# Editing a minibinder against a Sphingomonas AraC effector-binding domain

A methionine lay at the centre of this site, offering a flexible, hydrophobic side chain from a helix that also carried charged residues. It belonged to the target, an AraC effector-binding domain-containing protein from an unclassified Sphingomonas.

Target sequence: MTPRLVDGAALHLAGIRRRHAPGKMPAESRRQWMDLVALGNLPGQVSQIAYGLHLEAPDAATVDYFTAVEVAGFDGLPDTVERMILPAQRYAMFAHDGHVNDARTLRARIAAEHGGKFGTPDFERFHESFDPISATGRIELWFPLAP

The starting minibinder, 94 residues long: MSVEEEAAILIIEYIDVIIERAESGNLNHDGAKKLIDLILKALERLEDTEEVRRWKEKARELRDGDPSDEETEEAFEVMRRQLEELKEEVRRRQ

Computed backbone of the complex, before any changes:
Amino acid sequence: MTPRLVDGAALHLAGIRRRHAPGKMPAESRRQWMDLVALGNLPGQVSQIAYGLHLEAPDAATVDYFTAVEVAGFDGLPDTVERMILPAQRYAMFAHDGHVNDARTLRARIAAEHGGKFGTPDFERFHESFDPISATGRIELWFPLAP
Amino acid sequence: MSVEEEAAILIIEYIDVIIERAESGNLNHDGAKKLIDLILKALERLEDTEEVRRWKEKARELRDGDPSDEETEEAFEVMRRQLEELKEEVRRRQ
């Protein structure tokens, strides 16, 4: 696993945030992604790139997950849309080409190998070529470098 | 059950989730078109029988056109009713 160090610009993210039990994450996250798709293009949306963010959770029985797209700003967003700004910061980025379940396994290995170096949220960045039906394609795993 | 049959069943289950989401409401024009696009992409993974081709043609028409809210709701209702037929056809293929 060879990371690339990237200076990331600030991101305005808009989407749907939910908490899941880890065992229910596969089925519930599929519905969460579907709810994001059902919103259509959001006001100010800058691309079709999708983001899956793992937010700091209160305990190990919770996955706090934010499915989002990048927007230019928050004006005009529906009330049902959650908002988040990630600051400009440095990341370790790991590229993956394959199934999303393998990306999640890779995420767990990265956390184990690099524990203490990374902040939150870490996120999956799905390229436009990603195929949601087969759940395969180019997925980047972005980890903020710890302060 | 063969690997191909299992894959087709999973694709059909994904279509079911899409239709369920569409029927639950809170669906604007862009959202409906994106859900229809997902259905089309799922159908592209199935064996290209006459029924699958007809579904793909209808999905393209809805995605690329400008259907009213009522036409869109009716389209998803039709898809719901036909989904069991599609499931049976996919299961007959090995």

Every structure here was modelled, and every change in binding was computed from the predicted interface rather than measured.

The binder initially surrounded that methionine, target Met34, with Tyr14, Ile18 and Arg21 from its first helix and Leu35 and Leu38 from its second. In each trial, a script edited the best design so far, called the reference.

## Trial 1: p.Glu20Met/p.Leu35Ala

Predicted binding was far weaker with p.Glu20Met/p.Leu35Ala. Binder Leu35 had rested against target Met34 and Val37, while Glu20 on the first helix only grazed target Arg31. The variant could not be placed reliably. Alanine may have left a hydrophobic gap, although neither edit was tested alone.

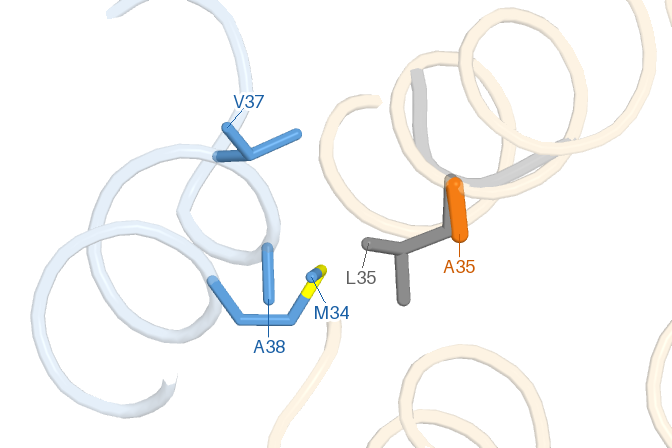
The p.Leu35Ala edit, overlaid on the reference pose, with the old side chain gray, the new one orange and target Met34, Val37 and Ala38 blue. These views use one predicted model apiece and draw its polar contacts as dashes; some don't hold up in repeat predictions, and the text doesn't count them.

## Trial 2: p.Gly31Ser/p.Lys34Phe

The p.Gly31Ser/p.Lys34Phe variant scored far below the reference and had no dependable pose. On the binder's second helix, Lys34 had lain along target Val37 and Gly40 and hydrogen-bonded to Asn41 and Gln48. Phenylalanine's side chain cannot make those bonds. Serine may also have crowded the spot where binder Gly31 skimmed target Val37 through Gly40.

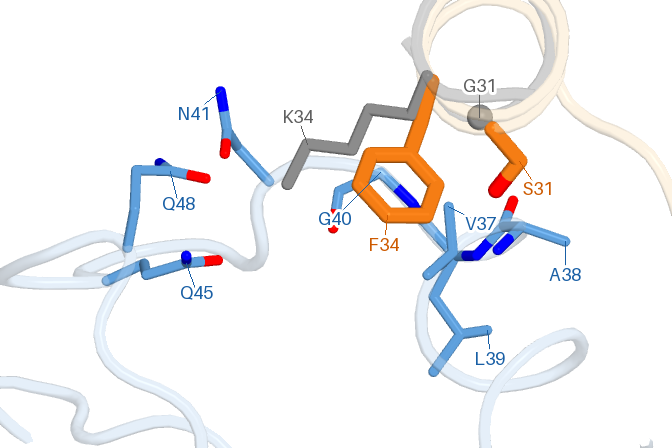
The p.Gly31Ser/p.Lys34Phe edits, overlaid on the reference pose near target Val37, Gly40, Asn41 and Gln48.

## Trial 3: p.Arg21Met/p.Asp30Val

Together, p.Arg21Met/p.Asp30Val were predicted to weaken binding greatly. Binder Arg21 had contacted target Met34 and Ala38 and formed a salt bridge with Asp35, while Asp30 on the second helix met target Gly40. Both edits replaced a charge with a hydrophobic group, but the resulting complex was too uncertain to interpret.

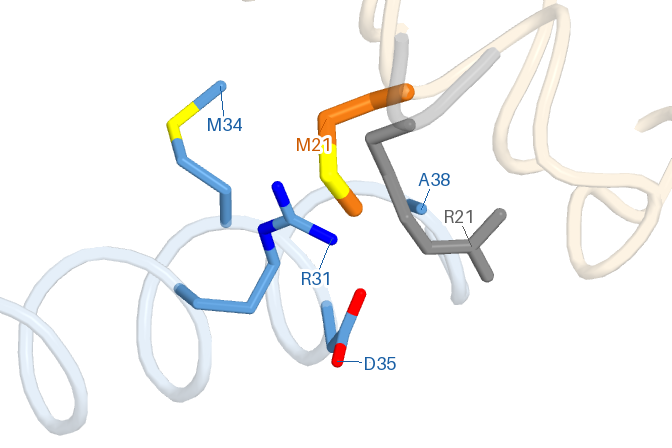
The p.Arg21Met edit beside target Arg31, Met34, Asp35 and Ala38.

## Trial 4: p.Glu20Asp/p.Asn28His

With p.Glu20Asp/p.Asn28His, predicted binding was essentially unchanged, and the reference was kept. Binder Asp20 still only brushed target Arg31. In the binder's loop, Asn28 had hydrogen-bonded to the backbone of target Leu39; histidine instead leaned on Leu39 and made a backbone-to-backbone bond with Ala38. New contacts elsewhere with target Arg31 may have offset losses along the binder's second helix.

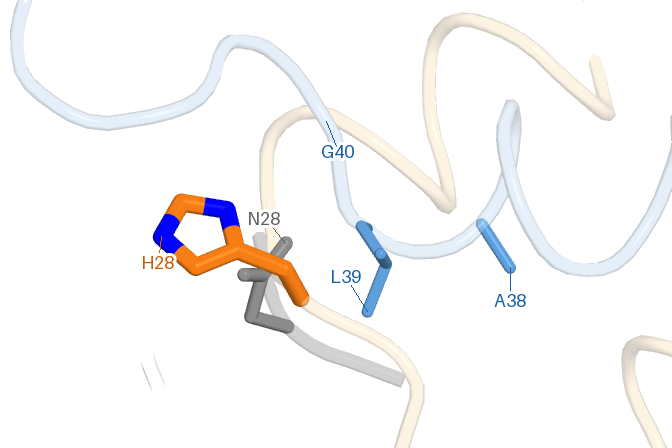
The p.Asn28His edit beside target Ala38, Leu39 and Gly40.

## Trial 5: p.Asp30Glu/p.Gly31Asn

The p.Asp30Glu/p.Gly31Asn design was predicted to bind much more weakly. Both binder positions had sat near target Gly40, where the target's helix gave way to a loop. No trustworthy pose emerged. Because the charge was preserved, added bulk was a plausible cause.

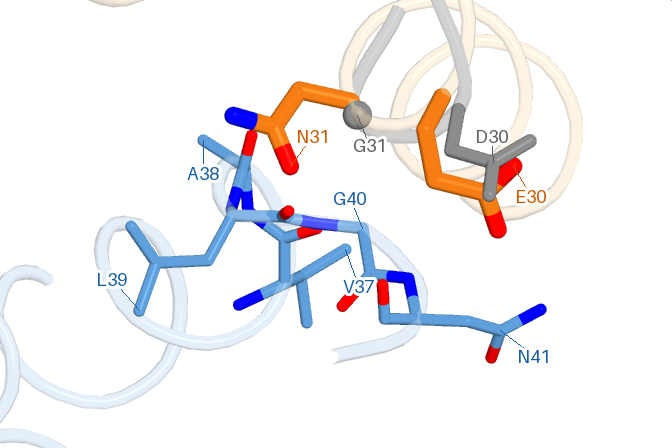
The p.Asp30Glu/p.Gly31Asn edits, overlaid on the reference pose near target Val37 through Asn41.

## Trial 6: p.Asp30Ala/p.Ala42Leu

Predicted binding became far weaker after p.Asp30Ala/p.Ala42Leu, and the binder's placement was uncertain. Its Asp30 had touched target Gly40, and Ala42, farther along the second helix, had fitted against target Ile133. Losing the acidic group, crowding Ile133 with leucine, or both could have been responsible.

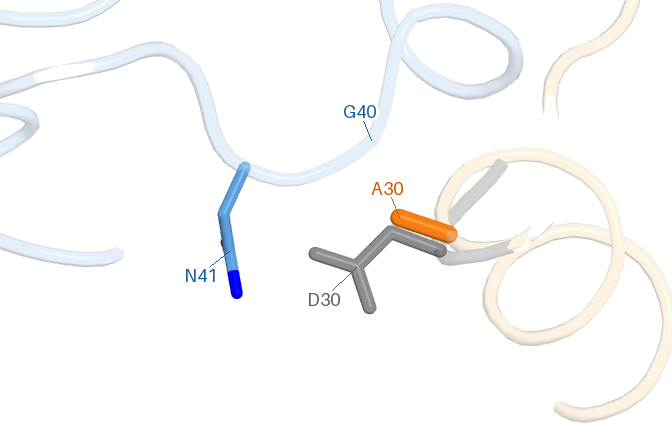
The p.Asp30Ala edit, overlaid on the reference pose near target Gly40 and Asn41.

## Trial 7: p.Thr72Ile/p.Glu77Lys

The p.Thr72Ile/p.Glu77Lys pair was predicted to strengthen binding, and this design became the reference. Both positions lay on the binder's fourth helix and made no lasting contact with the target before or after, so their contacts did not explain the gain. In the new reference, binder Glu20 formed a salt bridge with target Arg31, and binder Asp30 hydrogen-bonded to the backbone of target Asn41.

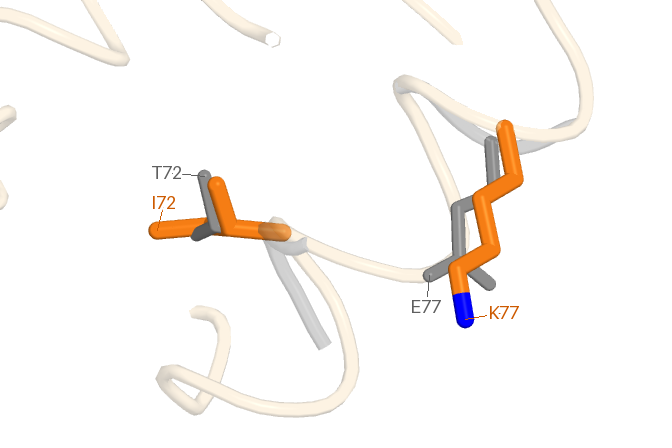
The p.Thr72Ile/p.Glu77Lys edits, with no target residue near enough to draw.

## Trial 8: p.Arg21Met/p.Gly31Val

Carrying p.Arg21Met/p.Gly31Val, the binder scored far below the new reference. Its Met21 lay against target Arg31, Met34 and Asp35 but lacked arginine's salt bridge, and its Val31 found no consistent partner. Binder Leu27, Asn28 and Asp30 lost contacts with target Ala38 through Gly40, suggesting that valine pushed apart surfaces that glycine had allowed to meet.

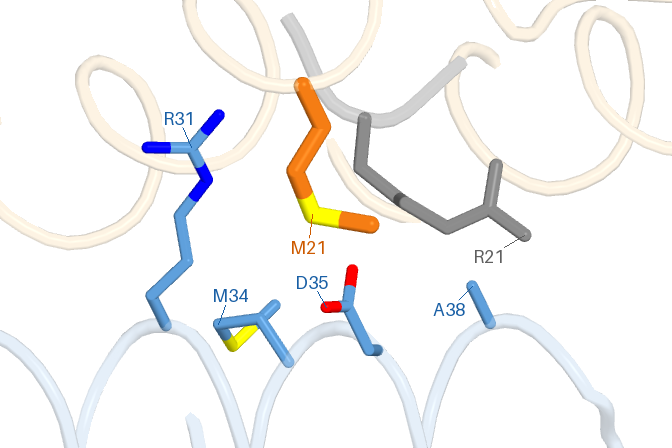
The p.Arg21Met edit among target Arg31, Met34, Asp35 and Ala38.

## Trial 9: p.Lys34Gly/p.Lys41Arg

A much weaker predicted interaction followed p.Lys34Gly/p.Lys41Arg. Glycine gave up binder Lys34's packing and its hydrogen bonds to target Asn41 and Gln48. On the same helix, Arg41 did not keep lysine's contact with target Ile133. Binder Val17 and Arg21 also lost contacts, so the disruption reached the first helix.

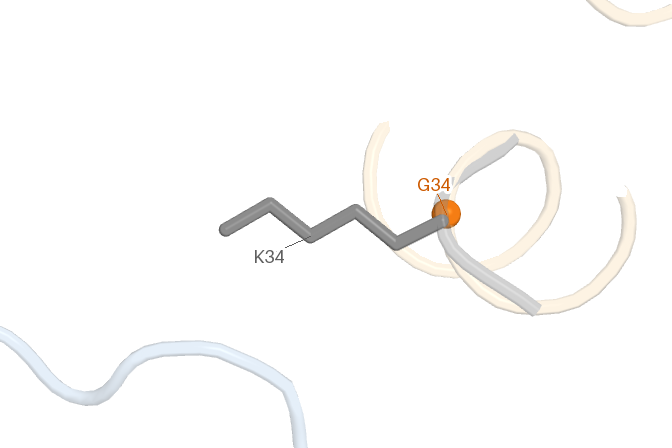
The p.Lys34Gly edit, with the old binder overlaid on the new pose and no target residue near enough to draw.

## Trial 10: p.Glu20Asp/p.Arg21Met

The p.Glu20Asp/p.Arg21Met edits were predicted to weaken binding sharply. They removed neighbouring salt bridges, from binder Glu20 to target Arg31 and from binder Arg21 to target Asp35. Methionine still rested on the target helix, but packing apparently could not replace the paired charges.

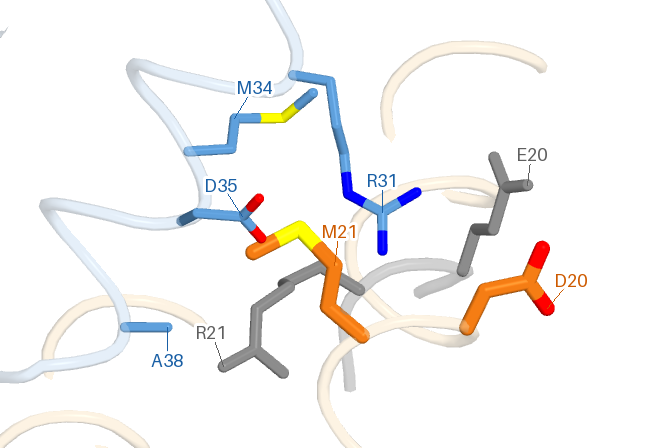
The p.Glu20Asp/p.Arg21Met edits facing target Arg31, Met34, Asp35 and Ala38.

## Trial 11: p.Glu20Gln/p.Arg21Leu

With p.Glu20Gln/p.Arg21Leu, the design was predicted to bind far more weakly. Binder Gln20 lost hold of target Arg31, while leucine touched target Met34, Asp35 and Ala38, just as arginine had. Those packing partners survived and the salt bridges did not, which again pointed to charge.

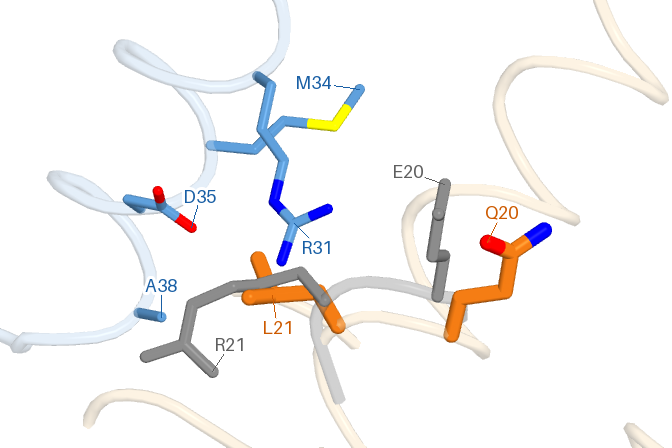
The p.Glu20Gln/p.Arg21Leu edits facing target Arg31, Met34, Asp35 and Ala38.

## Trial 12: p.Gly31Glu/p.Leu38Ile

The p.Gly31Glu/p.Leu38Ile variant scored far below the reference, with no credible docking arrangement. Glutamate brought bulk and charge to the close approach between binder Gly31 and target Val37 through Gly40. Isoleucine, which branches nearer the backbone than leucine, may also have disturbed binder Leu38's fit against target Met34.

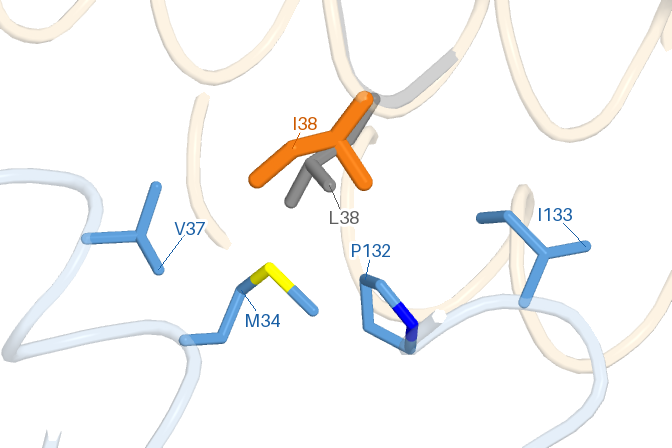
The p.Leu38Ile edit, overlaid on the reference pose near target Met34, Val37, Pro132 and Ile133.

## Trial 13: p.Ile18Thr/p.Asp30Trp

Predicted binding was much weaker for p.Ile18Thr/p.Asp30Trp. The smaller, more polar threonine lost binder Ile18's contact with target Met34. Tryptophan merely grazed target Gly40 and Asn41, where aspartate had packed and hydrogen-bonded. Either loss could have contributed.

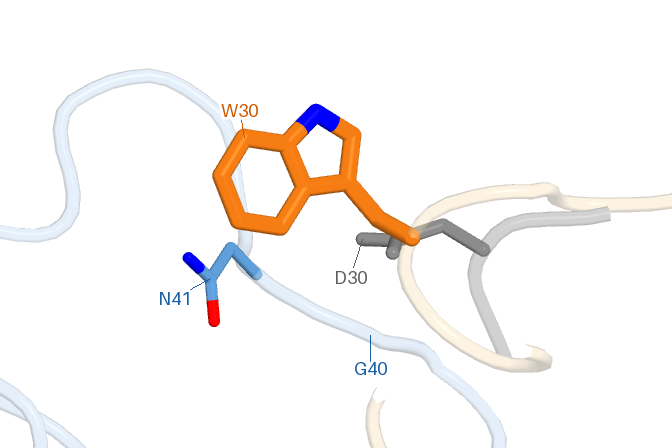
The p.Asp30Trp edit beside target Gly40 and Asn41.

## Trial 14: p.Tyr14Asp/p.Asn28Gln

The p.Tyr14Asp/p.Asn28Gln design scored below the reference. Binder Tyr14 had touched target Met34 and Ile133; aspartate kept Ile133 and gained a salt bridge to target Arg30. Binder Gln28 made the same contacts as histidine had earlier. Binder positions 14, 18 and 35 all lost touch with target Met34, which may have outweighed the new bridge.

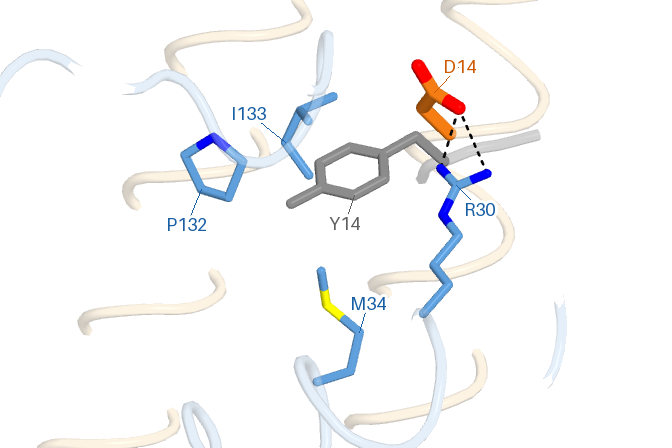
The p.Tyr14Asp edit near target Arg30, Met34, Pro132 and Ile133.

## Trial 15: p.Leu38Val/p.Lys41Tyr

Introducing p.Leu38Val/p.Lys41Tyr was predicted to weaken binding severely. Valine may have been too short to reach target Met34 as binder Leu38 had, and tyrosine put a neutral ring where binder Lys41 had met target Ile133. Without a reliable pose, neither explanation could be checked.

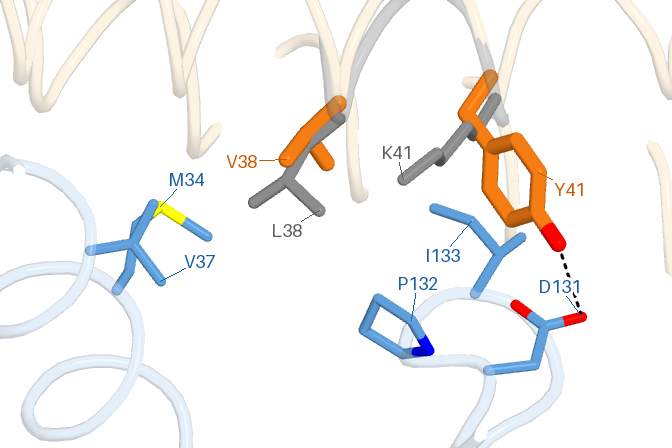
The p.Leu38Val/p.Lys41Tyr edits near target Met34, Val37, Asp131, Pro132 and Ile133.

## Trial 16: p.Tyr14Met/p.Lys41Arg

The p.Tyr14Met/p.Lys41Arg variant was predicted to bind more tightly and became the reference. Binder Met14 kept a hydrophobic contact with target Met34, and binder Arg41 exchanged lysine's contact with target Ile133 for a salt bridge to Asp131. Binder Glu13 gained a salt bridge with target Arg30 and touched Met34, which binder Ile18 and Arg21 no longer did.

Better charge pairing may explain the gain, though neither edit could be credited alone. Arginine's presence here also suggested that p.Lys34Gly drove the loss in trial 9.

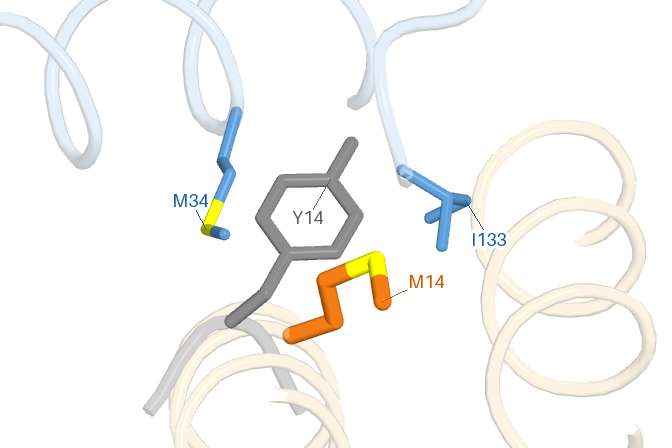
The p.Tyr14Met edit near target Met34 and Ile133, with the old binder overlaid on the new pose.

## The design with p.Tyr14Met/p.Lys41Arg/p.Thr72Ile/p.Glu77Lys

The best design combined the edits of trials 7 and 16. Its predicted binding was far stronger than the starting design's, and its interface was modelled with confidence.

Final sequence: MSVEEEAAILIIEMIDVIIERAESGNLNHDGAKKLIDLILRALERLEDTEEVRRWKEKARELRDGDPSDEEIEEAFKVMRRQLEELKEEVRRRQ

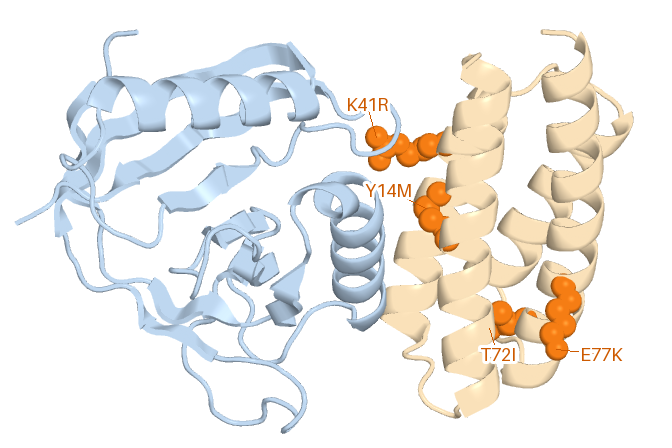
The whole final complex, with the target pale blue, the binder pale orange and the p.Tyr14Met/p.Lys41Arg/p.Thr72Ile/p.Glu77Lys side chains as orange spheres.

## What this target wanted from a binder

Because edits came in pairs, preferences at single positions remained inferences. The predictions favored a hydrophobic centre, with binder Met14 on target Met34, Leu35 on target Val37 and Ala38, and Leu38 and Ala42 on target Ile133. Around it, they favored complementary charges: binder Glu13, Glu20 and Arg41 opposite target Arg30, Arg31 and Asp131, respectively. Binder Lys34 supplied a long side chain with a polar tip for target Asn41 and Gln48.

The predictions also favored keeping binder Arg21, although its salt bridge was absent from the final model, along with Asp30 and the tiny Gly31. Every variant that replaced one of these scored far below its reference. The changes to avoid in the binder were a hydrophobic residue at position 21, added bulk at 30 or 31, loss of Lys34, and shortening or reshaping the leucines at 35 and 38.